# Nanobody variants against a type II secretion system protein

Target, a type II secretion system protein: MHKQAILTQLGYGLTPSTEAQLDRVIAHTVGFENVEKHLIALHDALKAYHGFVALSSNKDYFKIKNEAPSSEMIEEVNDMILKWSAKYKITVEKVPNKNTYYVIGYKS

Starting nanobody, numbered sequentially along the chain: QLQLVESGGGLVQAGGSMRLSCAASGSILIMNMGWHRQAPGKQRELVAAILGMWTEYDDSVKGRFTISRDNTKNTVYLQMNSLKVEDTAVYYCARIKSSTLAVRYWGQGTQVTVSS

Structure prediction before any mutation:
Amino acid sequence: MHKQAILTQLGYGLTPSTEAQLDRVIAHTVGFENVEKHLIALHDALKAYHGFVALSSNKDYFKIKNEAPSSEMIEEVNDMILKWSAKYKITVEKVPNKNTYYVIGYKS
Amino acid sequence: QLQLVESGGGLVQAGGSMRLSCAASGSILIMNMGWHRQAPGKQRELVAAILGMWTEYDDSVKGRFTISRDNTKNTVYLQMNSLKVEDTAVYYCARIKSSTLAVRYWGQGTQVTVSS
């Protein structure tokens, strides 16, 4: 199923809990059909730079996490996330005091 | 300690092909990298950049040159096809800032000479 492929690509187990979480996140993501392929591509590109995409445990959003180990690397990964957001017209919202972004959805 | 080492330069006939390599040592992230060139008597100029997931090219090389990256080898490449005499230059690998294209760190350079 398409949802199982998304979970697998993001490194999640296929359980009723993760599938239900994904359903809520997809439903909450504005214009998900315009987001999905770009989000998966971002996830794959971030792996080399201490970044990844995850499901938020306490909100119904995808989140983009930046876990780079130095301030210079953090800056470069944040720049990539923001360029990605601008290029594909996908609105993100930075989590206060964290190098993490909620994926709100497609804005055009 | 942190360094960029270019290789693959040399002499090539016009119309030929050549691939330059840039090995990054240490903990250098190769996420945002550029190839620049300096022809005799000219200023050093950016010819190709790889910026995260995206690439940009100077118009003079577009369609002929391809920048690529192999994160497993921590190496950036410049594939140069359909070479022209005017491509003769010292080619420099550089780590760049994606927002401004400012160079953070230069390699030592490799000579490319295109003969007619």

Every structure and outcome described here was computed, and none was measured.

## 1. M31L and R104D

The first variant combined M31L in CDR1 with R104D in CDR3. Binder M31 lay against target Y49, E76, V77 and M80, while R104 formed salt bridges with target E72, E75 and E76. The pair was predicted to be deleterious, and the starting design remained the parent. No reliable pose emerged. An aspartate facing glutamates may have been repelled, or the branched leucine may have fitted poorly, but the effects could not be separated.

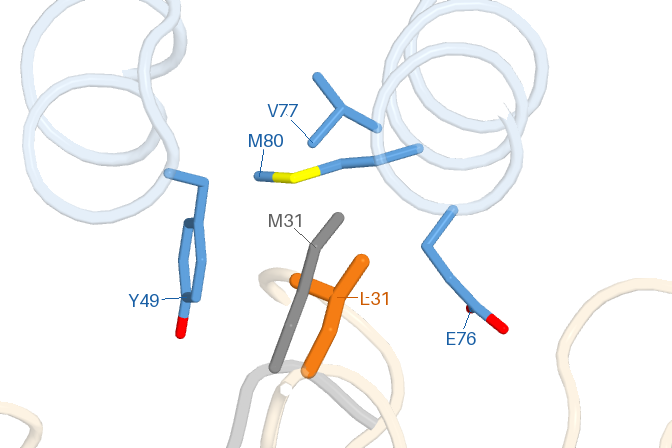
M31L beside target Y49, E76, V77 and M80, with the old side chain in gray, the new one in orange and target residues in blue. In every panel, a dashed line is a polar contact in that particular model; the discussion ignores those that don't recur across predictions.

## 2. I30T

I30T replaced a CDR1 isoleucine that only grazed target Y49. The prediction was neutral, and the edit was not kept. Threonine made no consistent contact, and binder N71 stopped packing against target Y49. The side chain at position 30 probably contributed little to the interface.

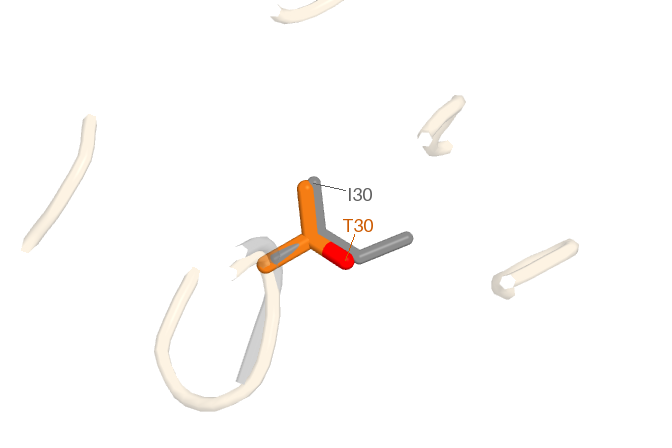
I30T, with no target residue near enough to be drawn.

## 3. I28T

I28T made the same substitution at a CDR1 position that had no stable contact with the target. It was predicted to be beneficial, and this variant became the parent. T28 now rested against target M73, although binder N71 lost its packing with target Y49. The smaller, more polar side chain may have let this end of the loop settle closer to the target helix.

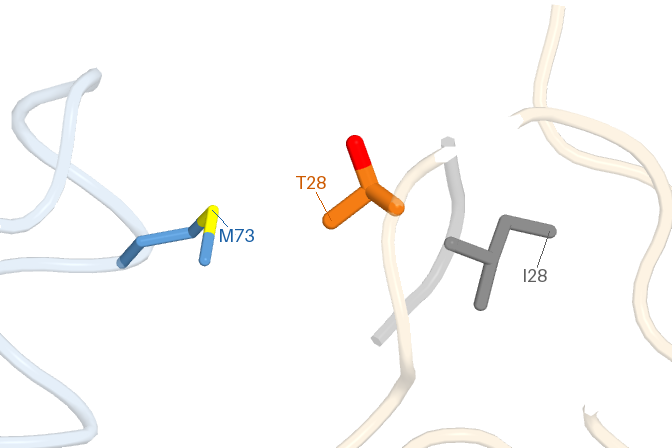
I28T and target M73, with the old binder superimposed on the new pose.

## 4. W54V

In CDR2, W54V removed a tryptophan that lay across target M80, K83, W84 and K87 and hydrogen-bonded to target Y88. The edit was predicted to be strongly deleterious and was dropped. The complex could not be modelled with confidence. Valine is hydrophobic, but it was presumably too small to cover this surface, and its side chain cannot donate a hydrogen bond.

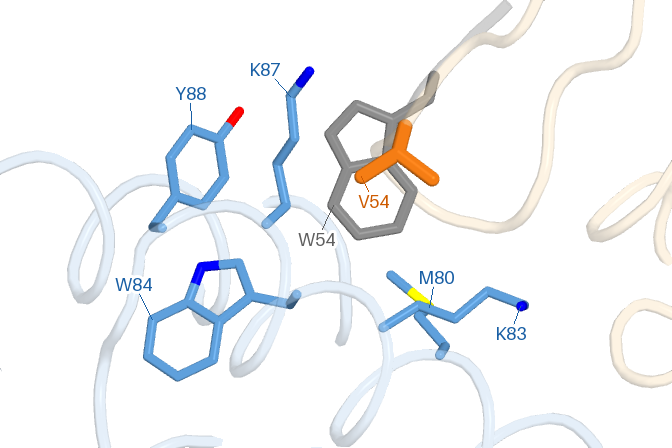
W54V with target M80, K83, W84, K87 and Y88.

## 5. W54Y and K97Y

W54Y put a different aromatic ring at the same site, on the target patch running from M80 to Y88, while K97Y replaced a CDR3 lysine paired with target E75. Together they were strongly deleterious in the prediction, so the parent stood. There was no dependable pose to inspect. Tyrosine may not reproduce the breadth or hydrogen-bond geometry of an indole, though the lost salt bridge could also have mattered.

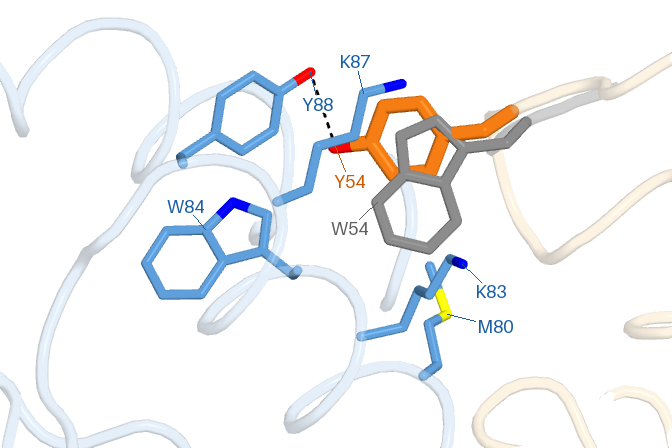
W54Y among target M80, K83, W84, K87 and Y88.

## 6. M31V and K97Y

Here K97Y was paired with M31V. In the parent, the lysine bridged to target E75 and the methionine touched target Y49, E76, V77 and M80. The computed effect was strongly deleterious, and neither edit was retained. V31 still met target Y49 and E76 but no longer packed against V77 or M80, and Y97 found no steady partner. Valine seemed too short to reach the hydrophobic part of the site, although either edit could have caused the decline.

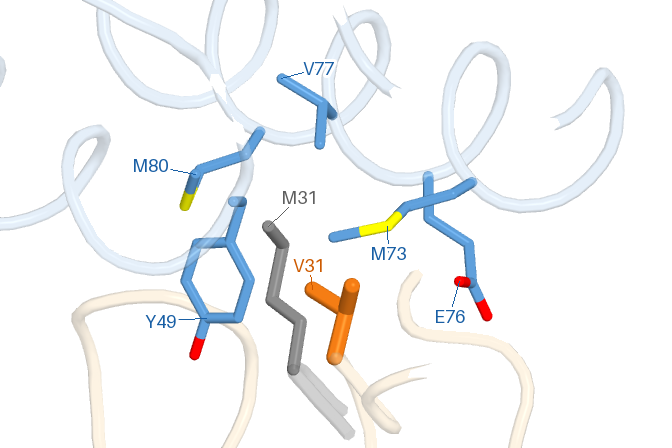
M31V with target Y49, M73, E76, V77 and M80.

## 7. R95V and R104P

R95V and R104P removed two arginines from CDR3. R95 had formed salt bridges with target E72 and E76, and R104 had leaned on target E72 while pairing with both E72 and E75. The combination was predicted to be neutral and was not carried forward. Neither new residue held a contact, but binder N32 and S98 gained hydrogen bonds to target E76. These may have compensated, or the salt bridges may have been worth little, as is common when water competes for the charges.

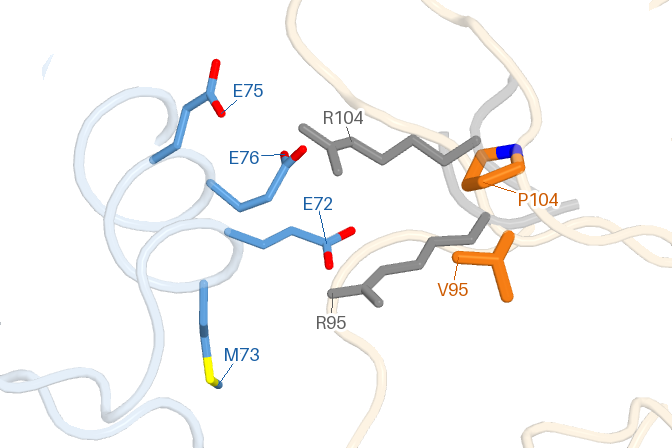
R95V and R104P near target E72, M73, E75 and E76.

## 8. L51I and G52R

L51I and G52R altered adjacent CDR2 residues, of which the leucine brushed target K83 and the glycine brushed target M80. The variant was predicted to be strongly deleterious and was set aside. It gave no trustworthy pose. Arginine may have found no room where glycine had been, or the β-branched isoleucine may have disturbed the loop. The faint original contacts did not explain the size of the loss.

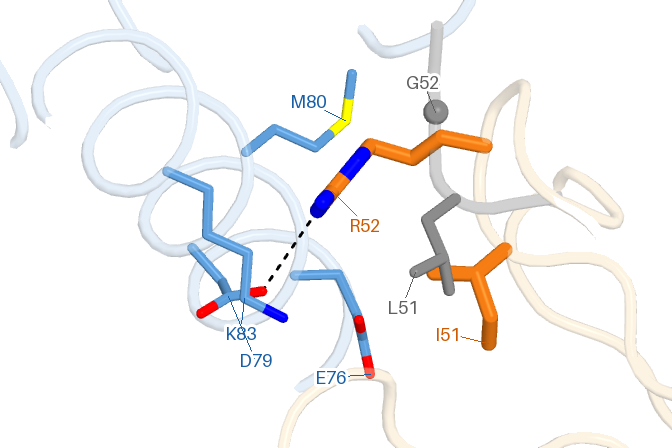
L51I and G52R with target E76, D79, M80 and K83.

## 9. M53V

M53V shortened a CDR2 side chain that reached target A41, L42, A45 and M80. This single edit was strongly deleterious by prediction, and methionine stayed. Although the variant could not be placed reliably, the parent suggested a reason. Alanines on a helix leave a hollow that a long, flexible side chain can fill, and valine probably fell short of it.

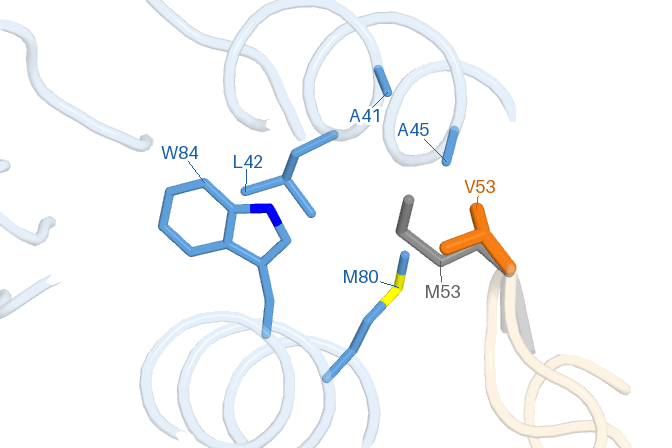
M53V with target A41, L42, A45, M80 and W84.

## 10. M31D and S99R

M31D introduced an acid where methionine had met target Y49, E76, V77 and M80, and S99R enlarged a CDR3 serine that skimmed target D79. A strongly deleterious effect was predicted, leaving the parent unchanged. No convincing pose was obtained. Aspartate would probably be costly to bury beside hydrophobic residues and a glutamate, but the arginine's share was unknown.

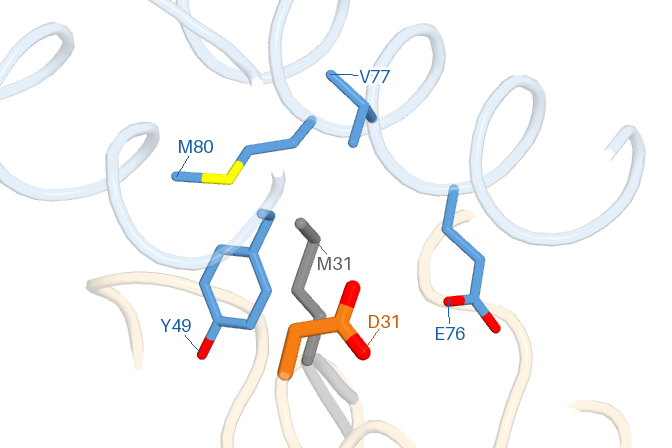
M31D near target Y49, E76, V77 and M80, with the variant superimposed on the parent's pose.

## 11. M31Y

M31Y, made alone, placed an aromatic ring in the methionine's position among target Y49, E76, V77 and M80. It was predicted to be strongly deleterious and was discarded. The binding geometry was left uncertain. The site presumably accommodated a slim chain that could bend between its neighbours better than a broad, rigid ring.

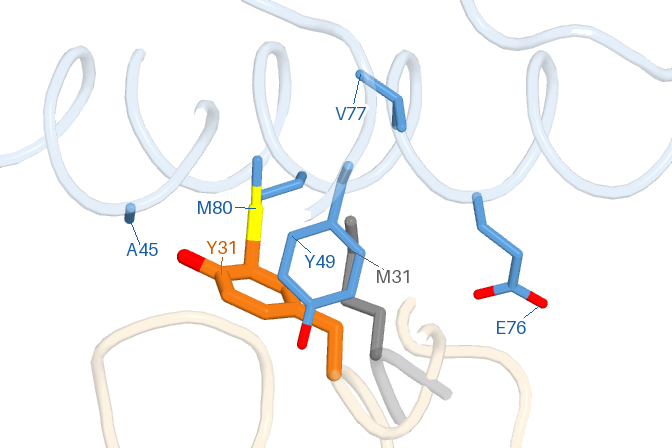
M31Y with target A45, Y49, E76, V77 and M80.

## 12. E56D and S98K

E56D shortened a CDR2 glutamate in marginal contact with target K83, and S98K replaced a CDR3 serine that lightly touched target D79 and K83. In the prediction the pair was strongly deleterious, and both edits were abandoned. Without a credible pose, the cause remained open. The new lysine may have been repelled by target K83, and the aspartate may have been too short to reach that same charge.

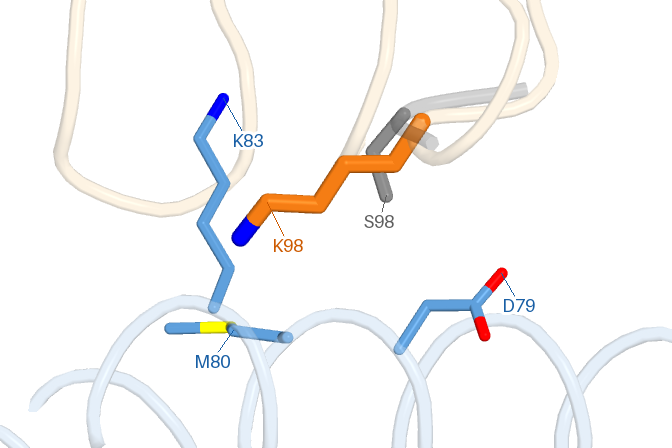
S98K near target D79, M80 and K83, with the variant overlaid on the parent's pose.

## 13. W54S

W54S substituted a small polar residue for the tryptophan that covered target M80, K83, W84 and K87 and bonded to Y88. The predicted result was strongly deleterious, so tryptophan was retained. The variant had no well-defined pose. Serine can form hydrogen bonds, but it probably could neither reach target Y88 nor replace the ring's packing, consistent with the valine result.

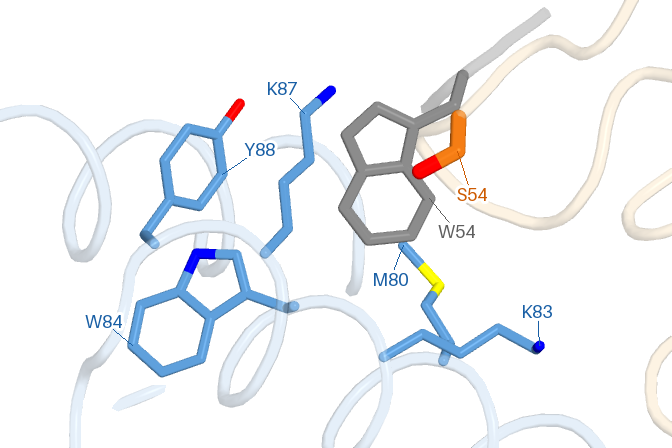
W54S beside target M80, K83, W84, K87 and Y88.

## 14. S98L

S98L put a hydrophobic side chain in place of the serine at the fringe of target D79 and K83. The edit was predicted to be beneficial and joined I28T in the new parent. L98 packed against target D79, M80 and K83, while binder R104 lost its packing against target E72. Leucine probably extended the nonpolar contact around target M80, helped by the aliphatic portions of the neighbouring charged side chains.

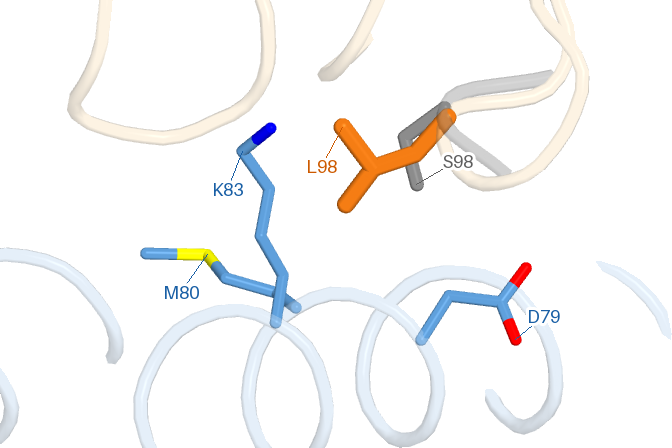
S98L with target D79, M80 and K83.

## 15. M53V

M53V was next made in the parent carrying L98, where the methionine contacted target A41, L42, A45, M80 and W84. Again it was predicted to be strongly deleterious and was not kept. V53 held only target A45. Binder L29 gained packing against target M73 and E76, and the backbone of binder M31 gained a hydrogen bond to target Y49, but these apparently could not make up for the vacated hollow.

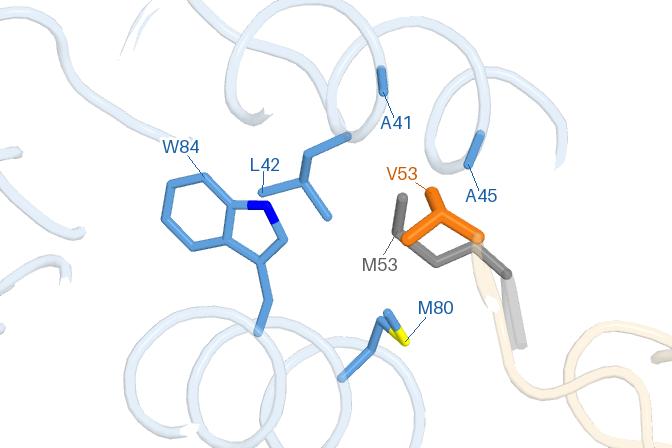
M53V shown against target A41, L42, A45, M80 and W84.

## 16. M31R

M31R exchanged the methionine lying against target Y49, E76, V77 and M80 for a long, positively charged side chain. The prediction was strongly deleterious, and the parent was kept. No pose could be assigned with confidence. Arginine might in principle pair with target E76, but its bulky, charged tip was probably ill suited to the neighbouring V77 and M80.

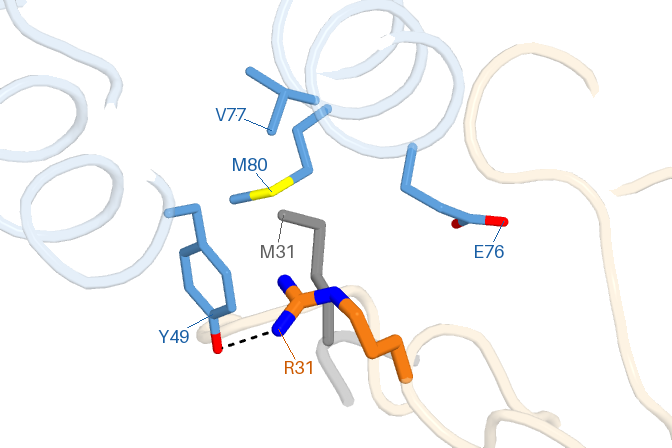
M31R with target Y49, E76, V77 and M80.

## 17. L29P and I30V

L29P and I30V changed neighbouring CDR1 residues. The leucine had rested on target A48 and Y49, whereas the isoleucine only brushed Y49. The pair was predicted to be beneficial, and both edits were kept. P29 packed against target Y49 and M73, and V30 remained in glancing contact with Y49. Proline may have stiffened the loop in a suitable shape, but neither edit was tested alone.

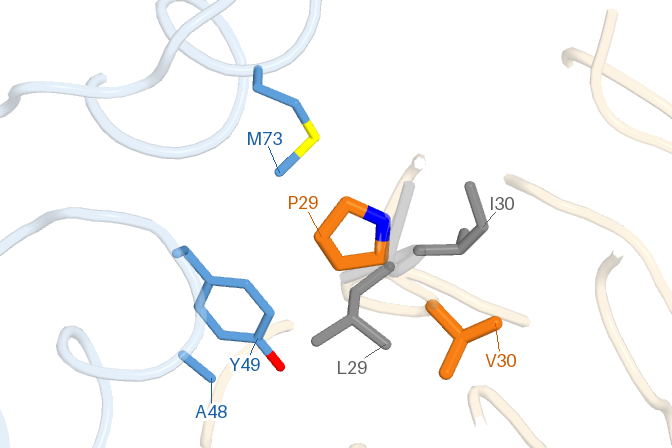
L29P and I30V with target A48, Y49 and M73.

## The best design and what the predictions favored

The best design carried I28T, L29P, I30V and S98L, which together were predicted to be strongly beneficial relative to the start, and its interface was modelled with confidence.

Final sequence: QLQLVESGGGLVQAGGSMRLSCAASGSTPVMNMGWHRQAPGKQRELVAAILGMWTEYDDSVKGRFTISRDNTKNTVYLQMNSLKVEDTAVYYCARIKLSTLAVRYWGQGTQVTVSS

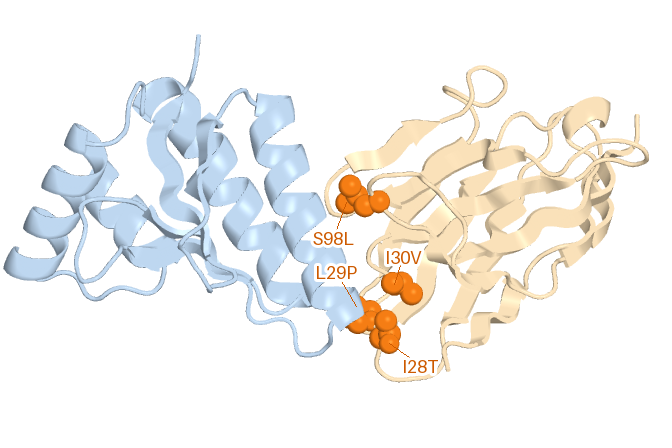
The whole final complex, with the target in pale blue, the binder in pale orange and side chains that differ from the start as orange spheres.

The predictions favored a hydrophobic core gathered around target M80, on a surface made of helices. Binder position 53 needed the reach of methionine to meet target A41, L42, A45 and W84. Position 54 was best served by tryptophan, spread over target K83, W84 and K87 and hydrogen-bonded to Y88. At position 31, flexible, uncharged methionine suited the site lined by target Y49, M73, E76 and V77. Leucine at 98 added to this core.

At the edge, the predictions favored threonine at binder position 28 and the combination of P29 and V30. In the final model, framework R69 and N71 hydrogen-bonded to target Y49, binder N32 bonded to target E76, and binder E56 paired with target K83. Binder R95, K97 and R104 faced the target's acidic E72, E75 and E76, although the two arginines could be replaced together with little predicted change.

The clearest things to avoid were small side chains at binder positions 53 and 54, and tyrosine or arginine at 31. Other replacements at 31, tyrosine at 54 or 97, arginine at 52, lysine at 98 and aspartate at 104 were also disfavored, but only in paired edits, so their individual costs remained uncertain.